Client: What chemical problem does this site pose for an antibody?

Consultant: The target, a GrdX family protein from Cetobacterium, mixes acidic and basic side chains with exposed hydrophobic ones. A binder must cover the greasy patches while accommodating both kinds of charge. Every structure and binding effect here is computed, not measured.

Client: The target sequence is: MYILITNNPLVNKKYRCMDKIYLKNASLKDVFIQVRDEIHRGANLLTHPLTGGIKPDESPFKSILIQKRSESSLDLESLNIISSAIEVAEKFLRDSCVKKYNANIIKDFQTIDFAMIESGIKSLGGRDGKSL

The starting Fv, numbered sequentially along each chain, is: VH: QVQLQESGPGLVKPSQTLSLTCTVSGYPINDKYQWNWIRQHPGKGLEWIGYILTRRYKGYNPSLKSRVTISRDTSKNQFSLKLSSVTAADTAVYYCARSNDYLDYWGQGTLVTVSS VL: DVVMTQSPLSLPVTLGQPASISCRSSQSLLDIDDDTYLEWFQQRPGQSPRLLIYGVSNRASGVPDRFSGSGSGTDFTLKISRVEAEDVGVYYCYQSLDRSYTFGQGTKLEIK

Co-folded model of the target and the binder:
């Protein structure tokens, strides 16, 4: 069972029928923490939280695909990856000024995030993301 | 049919903590909807207090953030509001409500009076 | 905070006539994905609020087609084409764009 975790309103809109957790107005760090909580409940990462060359302090948007299985077991690889992503995000936010973006730049970041997660979803064989 | 019902004490003394519970029937509390608290002051308009989405992810009205805690108990299908250090200005009818992109189901409301 | 200002605050209307309620926001409610986070609620006497309109112009389930919403950016309007007795109550606009969600002051509709 695939679950999409996102703070991106464009991704939420484009994948309306997909199983997801939509964190409206959440920070990138909030998304990572939600993913970590799901990994503790037996999920594993299907996409990397820092993929795409965009640093945590540059884009406010992130979408991550995870897989939940019927049997609950901790995936240590996923936990290590997401924990490292949280540490990177905390370091950049601590060391950087708060960035303000105009509406056009925000739309560009939303679109880039959508393109990246769409690519990840299509690599799983579904045309509209998660199949029924 | 989804139904929401507020419960809790109708009278709270100043400086104490206001505590309300919303019981949900017809739909399980899960991570798909925001579960909101909204209040209406006597003879005045509506004020959004906050919501809970997941066990951890919450959003609060900045003007109330320092005094508000919203929690949920999925085993009882309930979510709760705690508002600390209340004054007479907190006297209101309190509503619980569900939202995805918009507030679609509301409780009946419960009057809470803050008085000595 | 986004301030929502409604006009008028009191609206006496003759039964069967149209009614119009304005709502103005202190900043644009248009999101970058072209959605506008503006809703209208109706509160009948003694009842809790109910959703009438979401996304500026979409009627919620069970809302009669005599209710319509319009507007863009910062200026929005709720219209009732023919007011019925059951339409008595207070109408609120509401924004859910930013983290501090806010309501307008309310417009009390009465049959005169």
């Amino acid at each position: 069972m695939y679950i999409l975790i996102t703070n991106n309103p464009l991704v939420n809109k484009k994948y309306r029928c997909m199983d997801k957790i939509y964190l409206k107005n959440a920070s990138l760090k909030d998304v990572f923490i939600q993913v970590r909580d799901e990994i503790h409940r037996g999920a594993n990462l299907l996409t990397h939280p820092l993929t795409g060359g965009i640093k945590p302090d540059e884009s406010p948007f992130k979408s991550i695909l995870i897989q939940k299985r019927s049997e609950s077991s901790l995936d240590l690889e996923s936990l290590n990856i997401i924990s490292s992503a949280i540490e990177v995000a905390e370091k950049f936010l601590r060391d950087s000024c708060v960035k303000k973006y105009n509406a056009n730049i925000i739309k560009d970041f939303q679109t880039i995030d959508f393109a990246m997660i769409e690519s990840g979803i299509k690599s799983l064989g579904g045309r509209d993301g998660k199949s029924l | 049919q989804v139904q929401l019902q507020e419960s809790g004490p109708g009278l709270v003394k100043p400086s104490q903590t206001l505590s309300l519970t919303c019981t949900v029937s017809g739909y399980p509390i899960n991570d798909k909807y925001q579960w909101n608290w909204i209040r209406q002051h006597p003879g005045k308009g509506l004020e959004w207090i906050g919501y809970i989405l997941t066990r951890r992810y919450k959003g609060y009205n900045p003007s109330l953030k320092s005094r508000v805690t919203i929690s949920r108990d999925t085993s009882k299908n309930q979510f709760s509001l705690k508002l600390s250090s209340v004054t007479a200005a907190d006297t209101a009818v309190y509503y619980c409500a569900r939202s995805n992109d918009y507030l679609d189901y509301w409780g009946q409301g419960t009057l809470v009076t803050v008085s000595s | 905070d986004v301030v929502m200002t409604q006009s008028p605050l009191s609206l006496p209307v003759t039964l069967g006539q149209p009614a119009s309620i304005s709502c103005r926001s202190s900043q644009s409610l248009l999101d970058i994905d072209d959605d506008t986070y503006l809703e209208w609620f109706q509160q009948r006497p003694g009842q809790s609020p109910r959703l009438l309109i979401y996304g500026v112009s979409n009627r919620a389930s069970g809302v009669p087609d005599r209710f319509s919403g319009s507007g863009s950016g910062t200026d929005f309007t709720l219209k009732i084409s023919r007011v019925e007795a059951e339409d008595v109550g207070v109408y609120y606009c509401y924004q859910s764009l930013d983290r501090s969600y806010t309501f307008g002051q309310g417009t009390k509709l009465e049959i005169k």

What does VH Y57→M do?

Consultant: This CDR-H2 tyrosine rests against target L23, A26 and D30 and hydrogen-bonds to the backbone of K24 and A26. Replacing it is predicted to weaken binding. No reliable pose emerges, perhaps because a flexible methionine covers that patch less well than a ring.

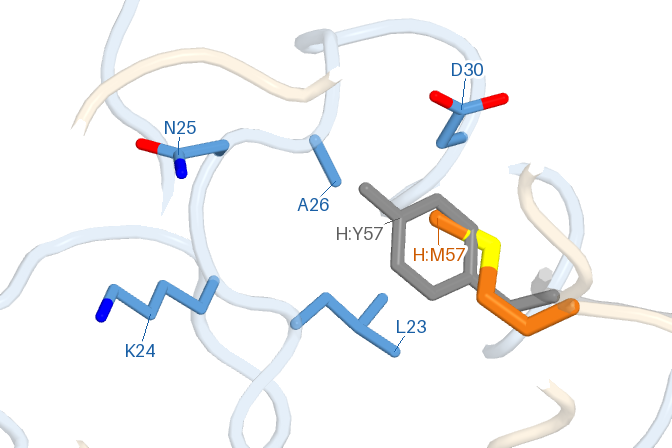
VH Y57→M beside target L23 to A26 and D30, with the old side chain gray, the new one orange and target residues blue. These views use one predicted model apiece and draw its polar contacts as dashes; the text counts only contacts that most of the models share.

Client: And VL Y101→F?

Consultant: Y101, in CDR-L3, only grazes target K24 and N25. The design comes out behind in the prediction, its placement uncertain. The hydroxyl may matter, though such faint contacts do not show how.

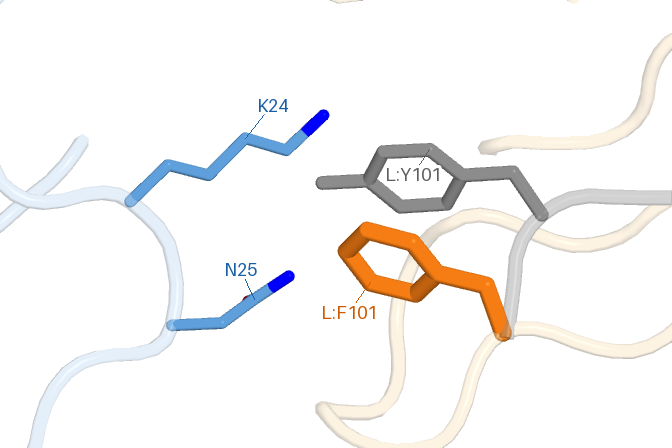
VL Y101→F near target K24 and N25.

Client: What about VH T54→N/VL D33→S?

Consultant: T54, in CDR-H2, packs against and hydrogen-bonds to target Q34, while D33, in CDR-L1, brushes target P9, L10, K13 and Q110. The pair gives a predicted loss. There is no dependable pose, and either mutation could be responsible.

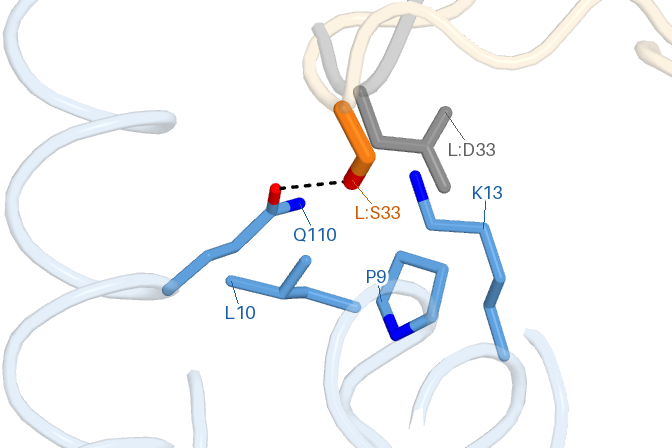
VL D33→S near target P9, L10, K13 and Q110.

Client: And VH T54→S/VL D35→Y?

Consultant: Besides threonine's hold on target Q34, this involves CDR-L1's salt bridge from D35 to target K13. The modelled interface deteriorates, leaving the docking unsettled. Serine lacks threonine's methyl and tyrosine lacks the charge, so both could contribute.

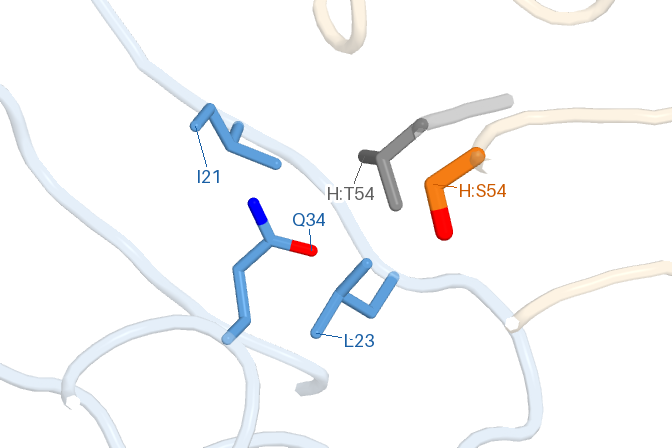
VH T54→S near target I21, L23 and Q34.

Client: How about VH D101→S/VL D35→K?

Consultant: D101, in CDR-H3, hardly reaches target N12, while D35 pairs with target K13. Together the mutations are predicted to diminish binding, and no convincing pose appears. Lysine facing lysine suggests repulsion, but its effect is not isolated.

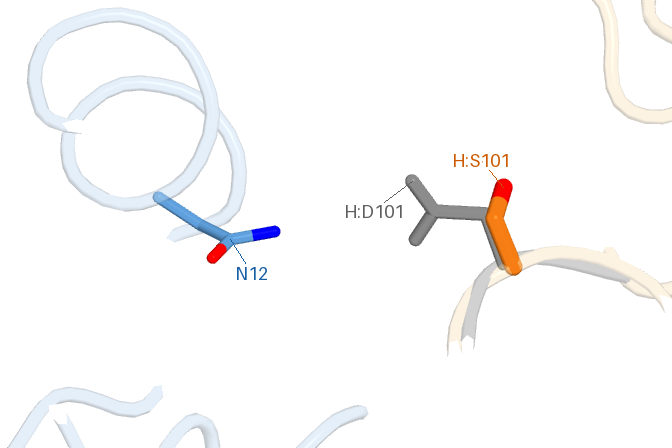
VH D101→S, laid onto the earlier pose, near target N12.

Client: What happens with VH L53→Y/VL L97→I?

Consultant: L53, in CDR-H2, makes hydrophobic contact with target L23, and L97, in CDR-L3, skims target K24 and N25. The result is a predicted loss. Without a trustworthy pose, tyrosine's bulk and isoleucine's branching both remain suspects.

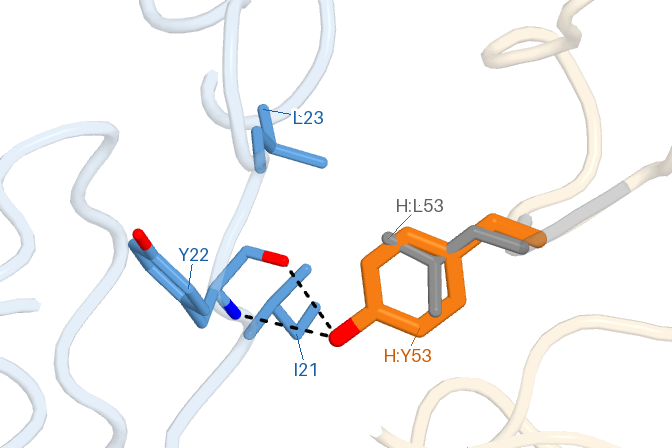
VH L53→Y near target I21, Y22 and L23.

Client: And VL Y101→W?

Consultant: This is again the tyrosine at the edge of target K24 and N25. Tryptophan falls behind the starting design in the prediction and cannot be placed with confidence. As with phenylalanine, aromatic character alone seems insufficient here.

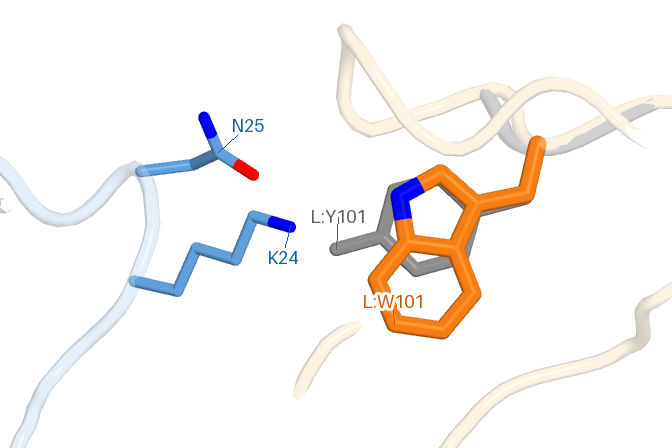
VL Y101→W, laid onto the earlier pose, near target K24 and N25.

Client: What about VH Y57→F/VL D33→N?

Consultant: Y57 supplies packing and backbone hydrogen bonds around target A26, while D33 sits loosely by target K13. The modelled interface improves, making this the running best. F57 gives up the hydrogen bonds but still covers target L23, A26 and D30, although VH R56 loses its packing against target I33. N33 hydrogen-bonds to the backbone of target P9, packs against K13 and bonds to it through its own backbone. An amide can donate hydrogen bonds where aspartate cannot, which may help, but neither mutation can claim the gain alone.

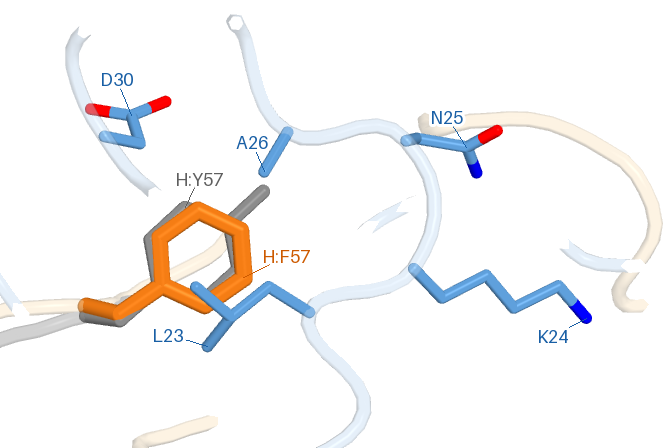
VH Y57→F beside target L23 to A26 and D30.

Client: On that background, what does VL D98→E do?

Consultant: D98, in CDR-L3, has only glancing contact with target N25. Predicted binding is essentially unchanged, so the running best stays. Glutamate finds no lasting partner. VH Y51 and VL R99 gain hydrogen bonds to the target K24 backbone, and VL Y101 to N25, but VH K32 loses its salt bridge to target D19. These shifts may cancel.

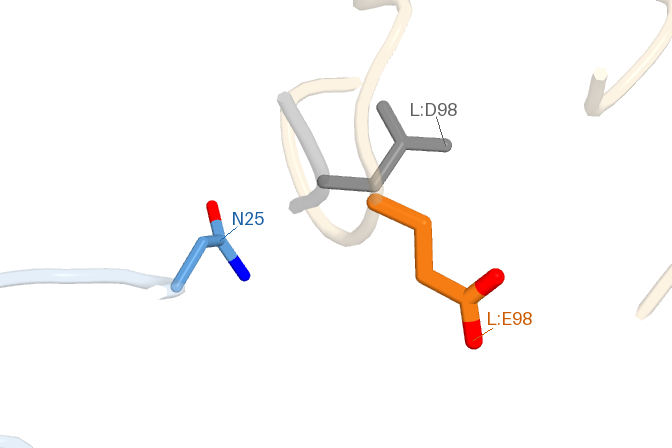
VL D98→E near target N25.

Client: And VL I32→V?

Consultant: In the running best, this CDR-L1 isoleucine leans on target K107 and Q110. Valine is predicted to strengthen binding and is carried forward. It nestles against A103, I106 and K107 of the target helix. Neighboring VL N33 trades its P9 bond and K13 packing for a hydrogen bond to target Q110. The smaller hydrophobic side chain probably lets the loop seat better.

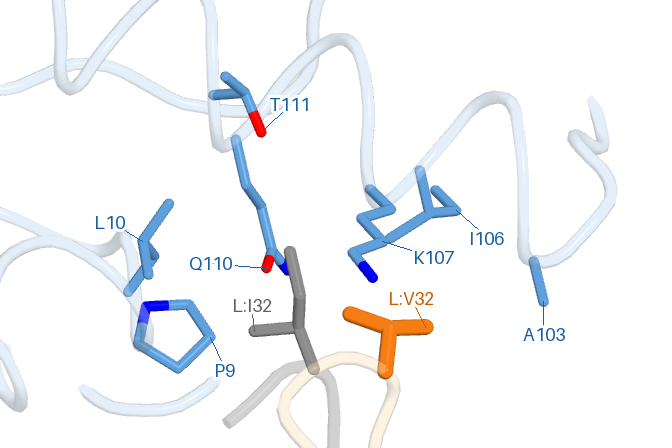
VL I32→V among target P9, L10, A103, I106, K107, Q110 and T111.

Client: How about VH R55→H?

Consultant: R55, in CDR-H2, now forms a salt bridge with target D37, despite lying near the like charge of target R41. Histidine brings a large predicted loss and no credible pose. Shorter and mostly neutral, it presumably cannot maintain that bridge.

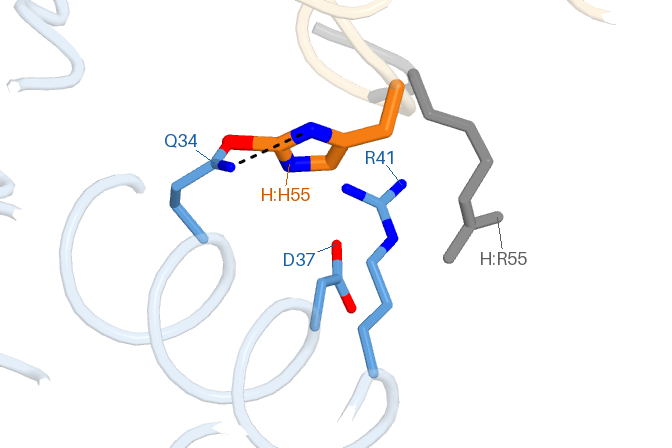
VH R55→H near target Q34, D37 and R41.

Client: And VH D31→L?

Consultant: D31, in CDR-H1, packs against target I21 and forms a salt bridge with R41, close to the acidic E38. The modelled interface deteriorates sharply. In a shifted pose, leucine merely brushes target M1, D19 and K20. VH K32 picks up contacts with target R16 and K20, but packing disappears between VH F57 and target D30, VL V32 and target K107, and VL N33 and target L10. The aspartate may help hold the whole Fv in register.

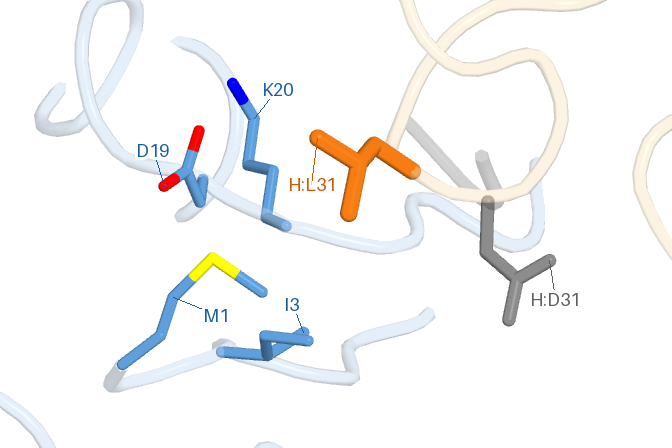
VH D31→L, with the old binder laid onto the new pose, near target M1, I3, D19 and K20.

Client: What about VH D31→F/T54→H?

Consultant: These residues contact target I21 and R41, and target Q34, respectively. The design comes out far behind in the prediction, with its pose unresolved. The rings remove a charge and may crowd the site, though their effects cannot be separated.

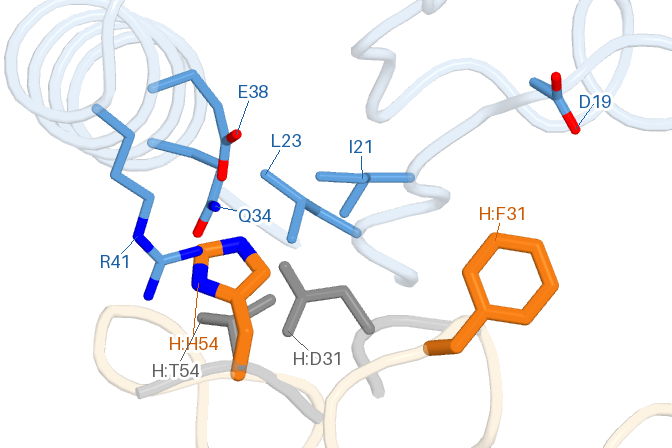
VH D31→F/T54→H, laid onto the earlier pose, near target D19, I21, L23, Q34, E38 and R41.

Client: And VH L53→Y alone?

Consultant: Leucine still lies against target L23. The mutation is predicted to weaken binding. Yet tyrosine spreads over target I21, Y22 and L23 and hydrogen-bonds to the Y22 backbone. These contacts do not explain the loss, and they caution against equating more contact with better fit.

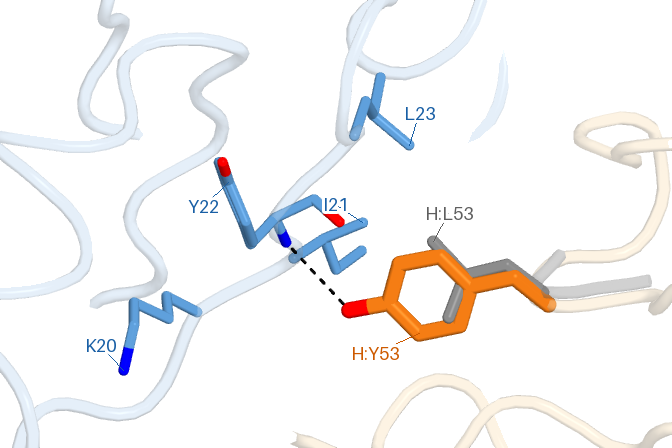
VH L53→Y beside target K20 to L23.

Client: What does VH Y102→K/VL D98→G do?

Consultant: Y102, in CDR-H3, has no persistent target contact, and D98 just grazes target N25. The pair is predicted to boost binding and becomes the running best. K102 also lacks a steady partner, while the G98 backbone hydrogen-bonds to target N25. Glycine's flexibility may allow that approach, but the lysine could contribute indirectly.

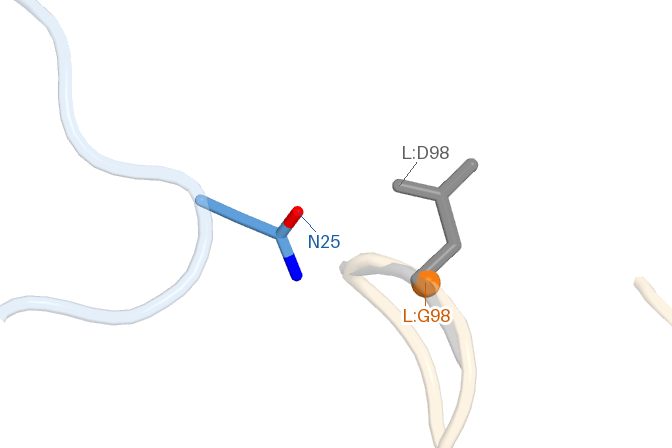
VL D98→G beside target N25.

Client: And VH T54→N alone?

Consultant: Threonine still packs against and hydrogen-bonds to target Q34. This yields a large predicted loss. Asparagine keeps a hydrogen bond but not the packing. VH D31 gains a bond to Q34, while VH L53 leaves target L23 and VH R55 leaves target D37 and R41. Threonine's compact, branched shape probably positions CDR-H2, consistent with the predicted losses in designs carrying serine or histidine.

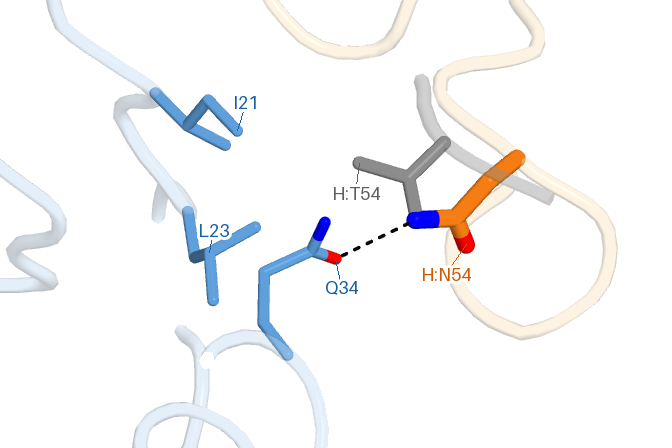
VH T54→N near target I21, L23 and Q34.

Client: Which design is best overall?

Consultant: The one carrying VH Y57→F/Y102→K and VL I32→V/D33→N/D98→G. It comes out far ahead of the start in the prediction, with a confidently modelled interface.

Its sequence is: VH: QVQLQESGPGLVKPSQTLSLTCTVSGYPINDKYQWNWIRQHPGKGLEWIGYILTRRFKGYNPSLKSRVTISRDTSKNQFSLKLSSVTAADTAVYYCARSNDKLDYWGQGTLVTVSS VL: DVVMTQSPLSLPVTLGQPASISCRSSQSLLDVNDDTYLEWFQQRPGQSPRLLIYGVSNRASGVPDRFSGSGSGTDFTLKISRVEAEDVGVYYCYQSLGRSYTFGQGTKLEIK

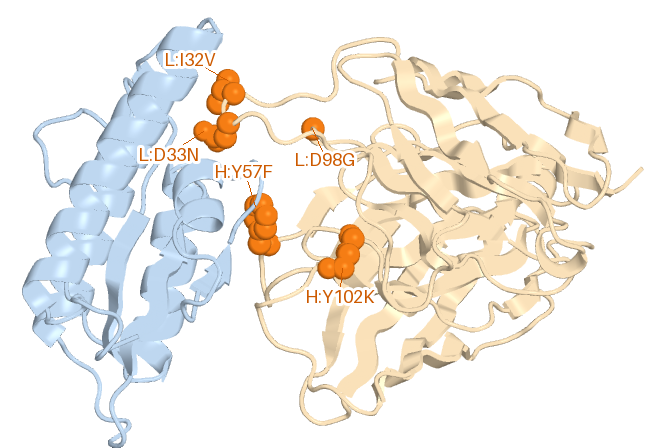
The final complex, with the target pale blue, the binder pale orange and side chains that differ from the start as orange spheres.

Client: So what does this target want from a binder?

Consultant: On VH, the predictions favor a ring at 57 over target L23, A26 and D30, leucine at 53 against L23, and threonine at 54 against Q34. They favor arginine at 55, which joins VH R56 in pairing with target D37, and aspartate at 31 beside target I21, although its bridge to R41 is absent from the final model.

On VL, they favor a small hydrophobic side chain at 32 against the target helix, and tyrosine at 101. With less certainty, since these positions are judged from paired mutations, they favor an amide at 33 near target Q110, an acid at 35 facing target K13, and glycine at 98 beside target N25.

The changes to avoid, by these predictions, are hydrophobic replacements for VH D31, extra bulk at VH 53, reshaping VH T54, and removing the charges that pair with target D37 and K13.